Client: How does a binder grip a surface that mixes small nonpolar patches with polar and charged side chains? My target is a hydrolase from Microbacteriaceae, possibly just one domain of it, and my binder is a nanobody.

The target sequence is: MDAVSTSERKSVPYRDKTLLFDFDGTLSLGVGPVVAYARAAAQQLAADQADAFVETIVATLEQHPSGRAPGTSAIDGYDLVRLMSADHGIRPDTLGKAYLASRAHLGSPLAPVVAPDGLAEFLSEARQHANLIVATNAPDIRIDAALEMLGLAGLFDATYTSLGKPNGMGAVLDEWLPRGQVLSIGDVWVNDLAPAHARGALTALVGSTSDETPDVTPTFSAHHLHDLYPAITEWLRDSSSSSSSPAPLITPSER

The starting nanobody is: EVQLVESGGGLVQAGGSLRLSCAASGFTFSDYMMDWYRQAPGKQRVVVASIIDDGTSAYSNSVKGRFTISRDNAKNTVYLQMNSLKPEDTAVYYCAAASASGPAGAGKYWGQGTQVTVSS

Modelled complex:
Amino acid sequence: MDAVSTSERKSVPYRDKTLLFDFDGTLSLGVGPVVAYARAAAQQLAADQADAFVETIVATLEQHPSGRAPGTSAIDGYDLVRLMSADHGIRPDTLGKAYLASRAHLGSPLAPVVAPDGLAEFLSEARQHANLIVATNAPDIRIDAALEMLGLAGLFDATYTSLGKPNGMGAVLDEWLPRGQVLSIGDVWVNDLAPAHARGALTALVGSTSDETPDVTPTFSAHHLHDLYPAITEWLRDSSSSSSSPAPLITPSER
Amino acid sequence: EVQLVESGGGLVQAGGSLRLSCAASGFTFSDYMMDWYRQAPGKQRVVVASIIDDGTSAYSNSVKGRFTISRDNAKNTVYLQMNSLKPEDTAVYYCAAASASGPAGAGKYWGQGTQVTVSS
């Protein structure tokens, strides 16, 4: 809890920088929600087929946590479940219901979530210098509960759900870019970062998909969000980067 | 009719313990995930613990290590053992139930709440 007393009113600090976060794969890690989705989809199958379906998904995600495995065109773990469901004759409307049912468990033991290392501490410091925003395609089902289980409750200034990214990112960017600079942070370039890049925002690509970007180099890139905390903190505190003349940011570490 | 009735709230000094109970009726208890939520004065209601039918549990970081959720499926009751209580734990505590396997739109059932007050 901030040190601000509820019996005293204090001015809100001016914030001309914004951190715009994706949720799944960025703030909320682990394959728990994808496995929950796979289990819900498999309920249409006979018990031995359902067990094999889920075991195949789990094994694939253990080797390829992004869901982008050899022999599949899947772009993430949810797409992996969708493609395998189609191969097993599970209808799209049944799959949609299974997805929604699995989201109702988000952050519970049926769909466990884990935050990147040190994220709550990083965001507590960052919010003194930036607006903190969540922008997700996920429906507004247990997002607040998931944030509580992740230790992130109360840290975000706004949460946008059911956005229909990439197309829906424009409205969010149009609200926050006029306030200053935006750094968009996500694990899927096409959904999270390409729309931001096209509008002149800065980009941070995280996770195992960082080696699958198009020809455009992200401002920051790392397999783990925690590796970017020092570079993002330095950018947040750099008063020259909040001007109308944006400067290229230093990549935090090159391998 | 679905009912969730919380009990066990009260006034306790910081560092003390309380055990909350929630008696459930009107649905098949073992089919439901059970949550404890709390709402501090002027704040939004937030989840503190969740438990599924086999006893597997999850906790918010604010209570992990201090609170223990448990359930007795034979008695249709969920519990919250609260140890090492702090003034920040002062809130109305709500029991909630959501289907573990039903449609997402089946809704969530809520109890009436029980007041916990932790004095410094």

Consultant: It has to cover the nonpolar patches while leaving polar groups either a partner or access to water. Structures and outcomes here are all computed, so prediction rather than experiment settles each comparison. The starting nanobody has no reliably predicted position on the target. Residues are numbered sequentially along each chain, not by an antibody scheme.

Client: The first trial changes the binder's tyrosine 59 to phenylalanine, in CDR2. What happens?

Consultant: Predicted affinity is about the same. The substitution removes a hydroxyl and keeps the aromatic ring, but neither version docks convincingly, so there are no dependable contacts to compare. The starting design stays.

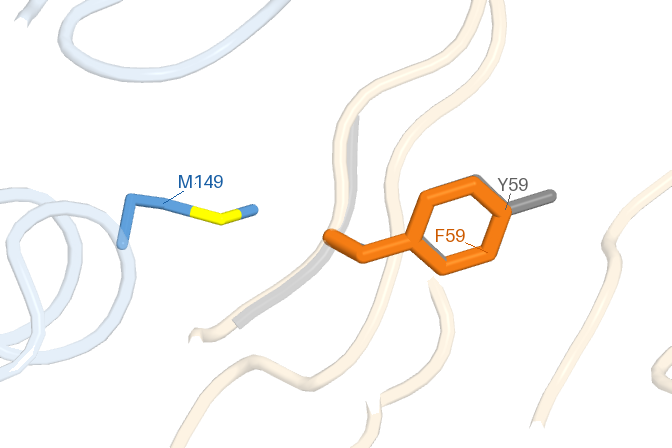
Binder tyrosine 59 to phenylalanine near target Met149, with the old side chain gray, the new one orange and the target blue. In every panel, a dashed line is a polar contact in that particular model; the text follows the consensus of the predictions, so the two can differ.

Client: What about alanine 100 to histidine together with alanine 104 to arginine, in CDR3?

Consultant: The pair scores roughly level with the start and is not kept. Two methyl groups give way to large polar side chains, yet the nanobody's placement remains uncertain.

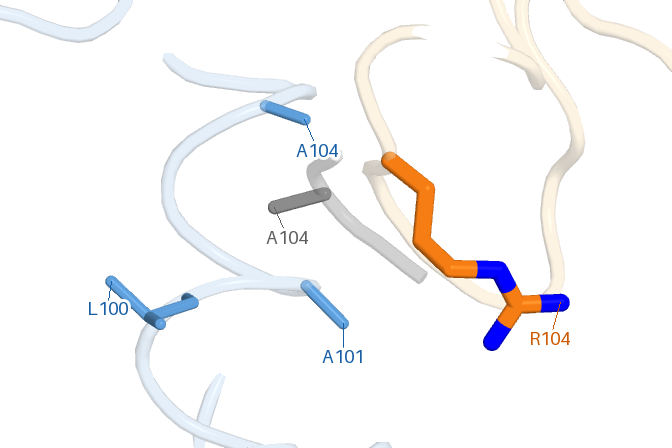
Binder alanine 104 to arginine, with target Leu100, Ala101 and Ala104.

Client: And threonine 56 to tyrosine, in CDR2?

Consultant: That is predicted to weaken binding. Tyrosine offers a broader surface for packing, but without a trustworthy pose before or after, contacts cannot explain the drop.

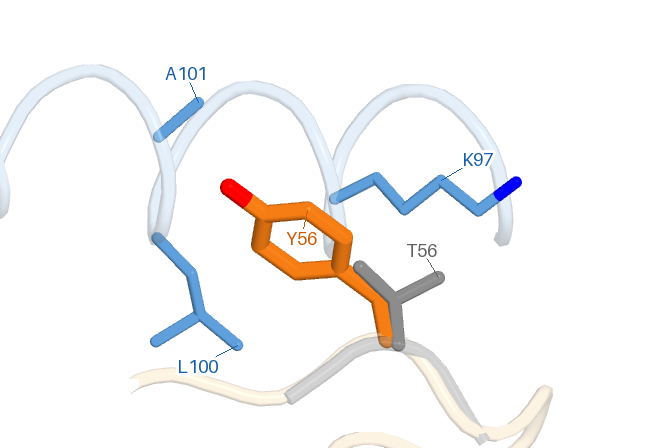
Binder threonine 56 to tyrosine near target Lys97, Leu100 and Ala101, with the old binder overlaid on the new pose.

Client: What does aspartate 35 to arginine do, in CDR1?

Consultant: Predicted affinity is lower. A short negative side chain becomes a long positive one, but neither design settles on the target, so I cannot blame any particular charge pairing.

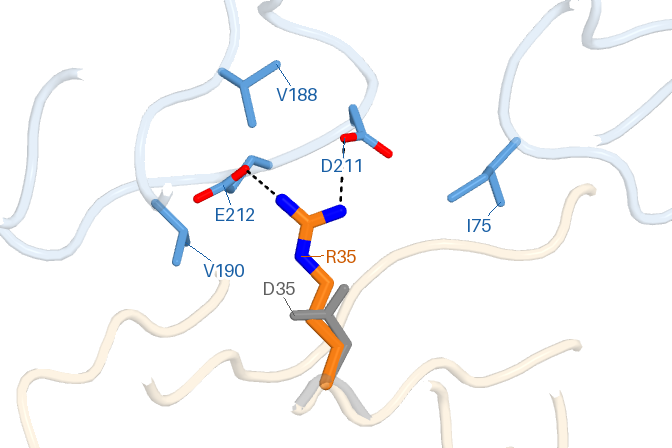
Binder aspartate 35 to arginine near target Val188, Val190, Asp211 and Glu212, with the old binder overlaid on the new pose.

Client: How does isoleucine 52 to tryptophan fare, in CDR2?

Consultant: It scores below the starting design. The larger hydrophobic side chain leaves the binding position unresolved, and the cause of the decline is unclear.

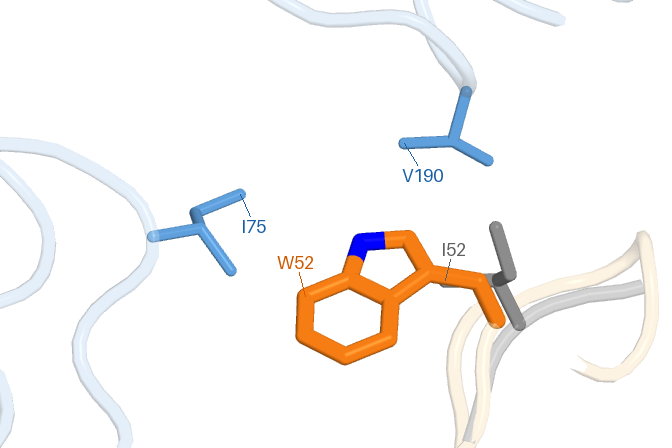
Binder isoleucine 52 to tryptophan near target Ile75 and Val190, with the old binder overlaid on the new pose.

Client: What about methionine 33 to isoleucine in CDR1, with alanine 104 to proline in CDR3?

Consultant: Together they are predicted to diminish binding. Both introduce less flexible residues, but no credible pose emerges and their effects cannot be separated. The starting nanobody is still the best design so far.

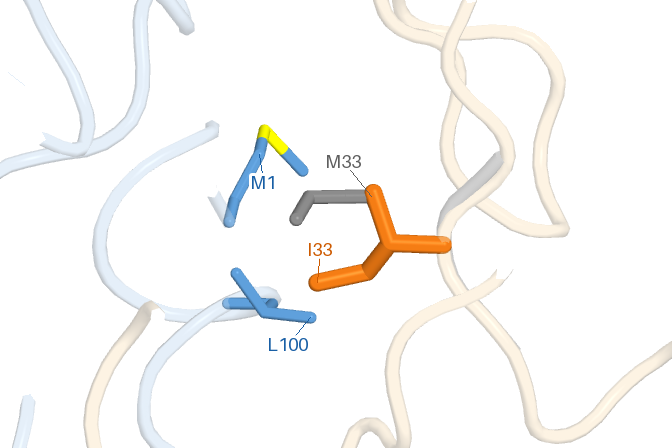
Binder methionine 33 to isoleucine near target Met1 and Leu100, with the old binder overlaid on the new pose.

Client: And glycine 102 to proline, in CDR3?

Consultant: This is predicted to boost binding, and it is carried forward. The nanobody now takes a defined position, with Pro102 resting against Ala40, Gln43 and Ala101 on the target's helices. Glycine allows many backbone shapes, whereas proline restricts them and supplies a compact nonpolar ring. It plausibly steadies the loop while fitting against the small alanine side chains.

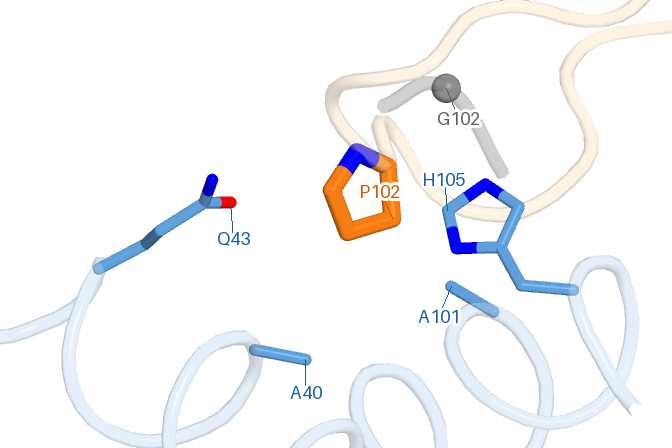
Binder glycine 102 to proline, with target Ala40, Gln43, Ala101 and His105.

Client: On that design, what does serine 99 to leucine do, also in CDR3?

Consultant: Predicted affinity is higher, so Leu99 joins Pro102 in the best design so far. Both serine and leucine make a backbone hydrogen bond to target His105. The differences lie elsewhere: binder Ser50 shifts its packing from target Ser108 to Pro109, and binder Asp35 loses a salt bridge to target Arg142. Leucine adds no direct contact, so it may act through the loop's shape or the way the nanobody sits.

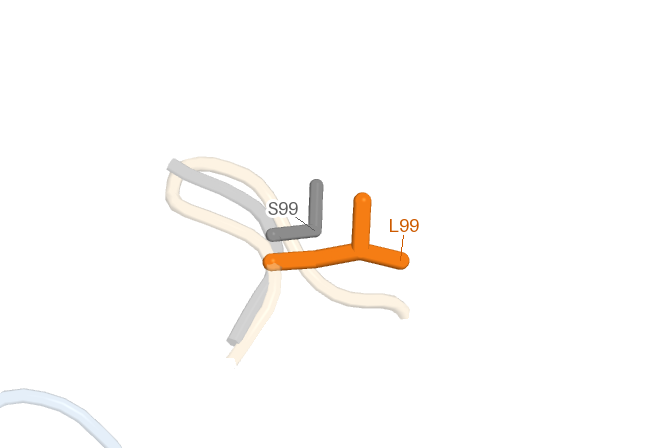
Binder serine 99 to leucine, with no target residue near enough to be drawn.

Client: What about serine 101 to threonine, in the same loop?

Consultant: It scores below the best design so far. Ser101 only grazes target Gln43 and His105, while threonine gains a backbone hydrogen bond to Gln43. That gain does not explain the loss. Perhaps the added methyl group is awkward in the loop beside Pro102.

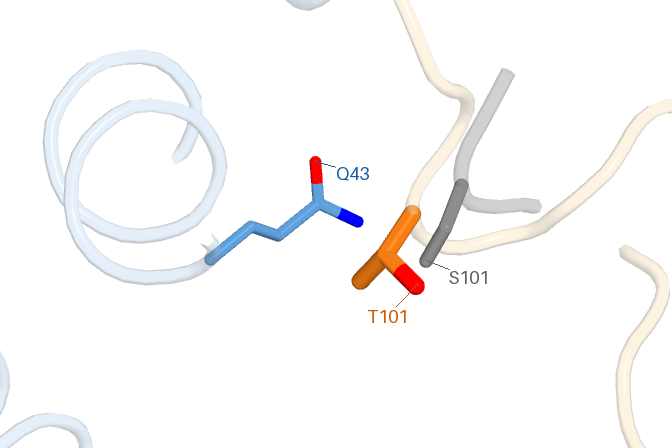
Binder serine 101 to threonine, with target Gln43.

Client: And alanine 104 to glutamate, in CDR3?

Consultant: Predicted affinity is far lower. The binder's Ala104 lightly brushes target Lys97, Leu100 and Ala101, and with glutamate the pose is no longer reliable. Although the lysine might look like a charge partner, a carboxylate could be costly to strip of water beside the leucine and alanine.

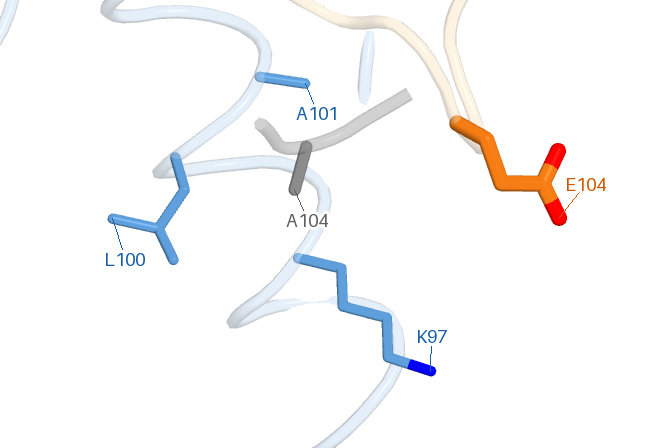
Binder alanine 104 to glutamate near target Lys97, Leu100 and Ala101, with the variant overlaid on the earlier pose.

Client: How does leucine 99 to threonine compare, in CDR3?

Consultant: It is predicted to weaken binding sharply. Leu99 has its backbone hydrogen bond to target His105, whereas the threonine variant cannot be placed with confidence. Serine supports that bond too, so polarity alone is an unlikely cause. Of the three, only threonine branches right next to the backbone, which may disturb the loop's conformation.

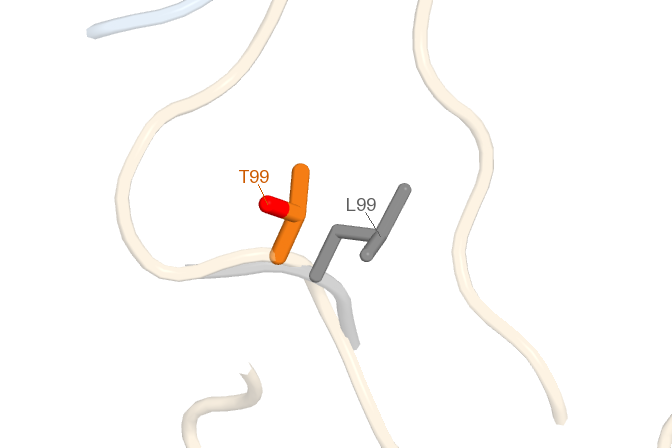
Binder leucine 99 to threonine, with no target residue near enough to be drawn.

Client: What happens with serine 57 to methionine in CDR2, plus alanine 100 to leucine in CDR3?

Consultant: The combination is predicted to diminish binding. Binder position 57 only skims target Pro109 with either side chain. Ala100 makes a backbone hydrogen bond to target His105, while leucine there has just glancing contact with target His105 and Leu110. Losing that bond is a plausible cause, though this trial isolates neither substitution.

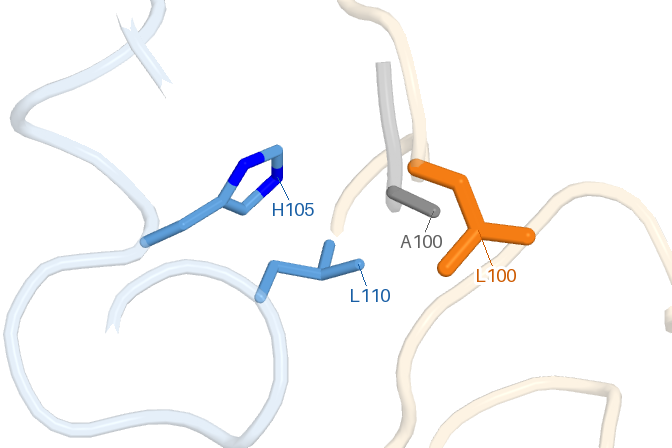
Binder alanine 100 to leucine, with target His105 and Leu110.

Client: And serine 101 to methionine, in CDR3?

Consultant: That scores far below the best design so far. In place of serine's faint contacts, methionine lies against target Arg39 and Gln43 and makes a backbone hydrogen bond to Gln43. Meanwhile, binder Ser50 loses its packing against target Pro109, so the local gain may come at the expense of the overall fit. Taken with threonine, this suggests that position 101 suits a small residue.

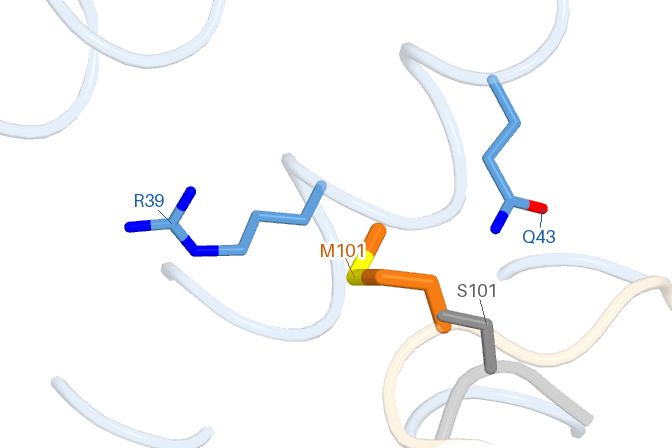
Binder serine 101 to methionine, with target Arg39 and Gln43.

Client: What does serine 50 to tyrosine do, in CDR2?

Consultant: Predicted affinity is much lower. Ser50 sits against target Pro109, and with tyrosine the nanobody has no dependable pose. The likely reading is that this target loop comes too close to leave room for an aromatic ring.

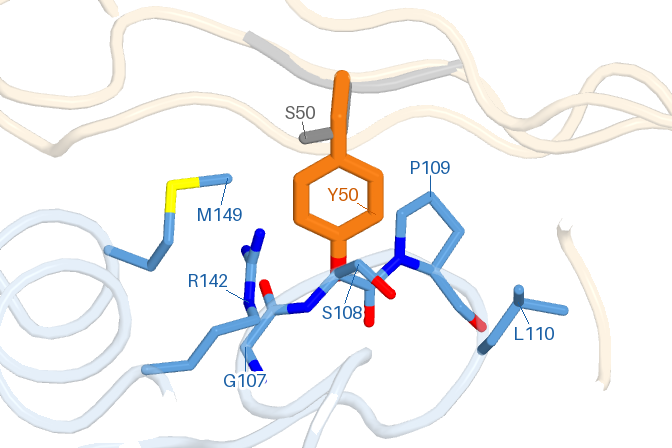
Binder serine 50 to tyrosine near target Ser108, Pro109, Leu110, Arg142 and Met149, with the variant overlaid on the earlier pose.

Client: And serine 50 to threonine?

Consultant: It is predicted to weaken binding, though less severely than tyrosine. Threonine keeps the contact with target Pro109 and adds one with Ser108, and binder Asp35 regains its salt bridge to target Arg142. Those additions do not account for the decline. They partly recall the arrangement before Leu99, which may be a less favorable seating. Ser50 stays.

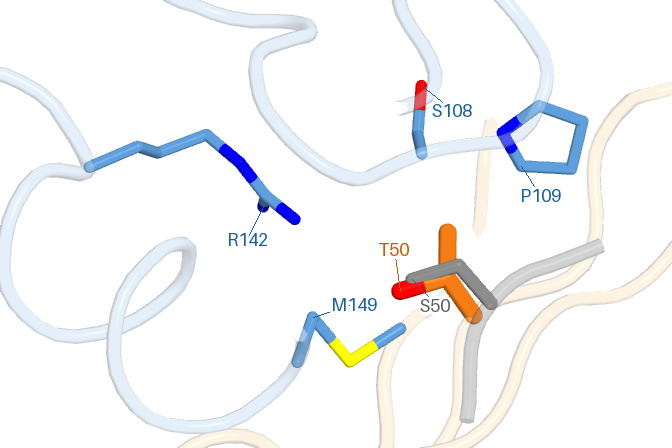
Binder serine 50 to threonine, with target Ser108, Pro109, Arg142 and Met149.

Client: What about tyrosine 59 to phenylalanine in CDR2, now with proline 103 to threonine in CDR3?

Consultant: The pair is predicted to strengthen binding, and both are kept. Before and after, binder position 59 makes only marginal contact with target Met149, as does position 103 with target Ala101. The gain appears at binder Pro102, which recovers the packing against target Ala40 and Gln43 seen when it first enters the design. Replacing the neighboring proline might let it settle more closely. Still, neither substitution can take the credit, since the phenylalanine's neutral result on its own comes from a design without a defined pose.

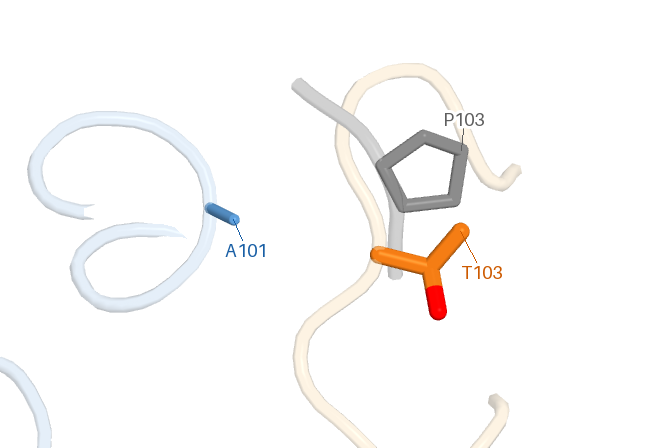
Binder proline 103 to threonine, with target Ala101.

Client: Which design is best overall?

Consultant: The one combining tyrosine 59 to phenylalanine, serine 99 to leucine, glycine 102 to proline and proline 103 to threonine. Its predicted affinity is far higher than the start's, although confidence in the modelled interface is only moderate.

Its sequence is: EVQLVESGGGLVQAGGSLRLSCAASGFTFSDYMMDWYRQAPGKQRVVVASIIDDGTSAFSNSVKGRFTISRDNAKNTVYLQMNSLKPEDTAVYYCAAALASPTAGAGKYWGQGTQVTVSS

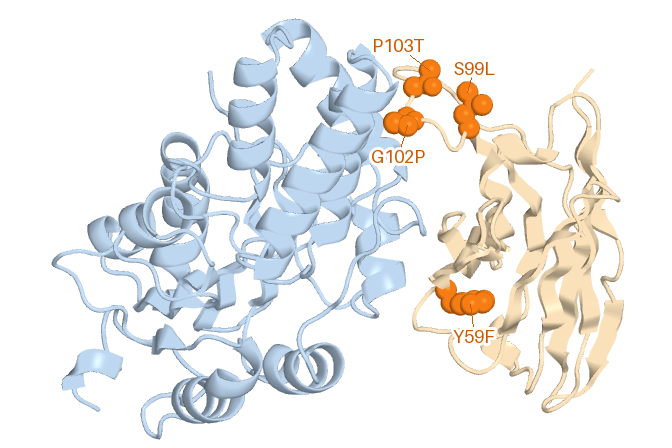
The whole final complex, with the target pale blue, the binder pale orange and side chains that differ from the start as orange spheres.

Client: So what does this target want from a binder?

Consultant: The predictions favor a compact, well-shaped CDR3 against the helices. Binder Pro102 provides a small rigid surface for target Ala40, Gln43, Ala101 and His105. Beside it, Ser101 hydrogen bonds to target Gln43 in the final design, and Leu99 holds target His105 through its backbone. Alanines remain at binder positions 100 and 104, while Thr103 and Phe59 are supported only as a pair.

A largely nonpolar patch covers the target's loop. Binder Ser50, Ile52, Thr56 and Ala58 gather around target Pro109, with Ile52 also reaching target Leu110 and binder Met33 meeting target Ser108. Serine is preferred at position 50 over both larger replacements.

The framework contributes too, although no trial varies it. Binder Val46, Val47 and Ser60 lie against target Glu148, with Val47 also covering target Ala145 and Met149. Binder Ser62 and the backbone of Asn61 hydrogen bond to that glutamate. Binder Tyr37 hydrogen bonds to target Arg142, where the nearby binder Lys108 may bring some charge repulsion.

The predictions argue against extra bulk at binder positions 50 and 101, threonine at 99 and glutamate at 104. They favor side chains that let these patches fit together, since an added hydrogen bond or salt bridge can still accompany lower predicted affinity.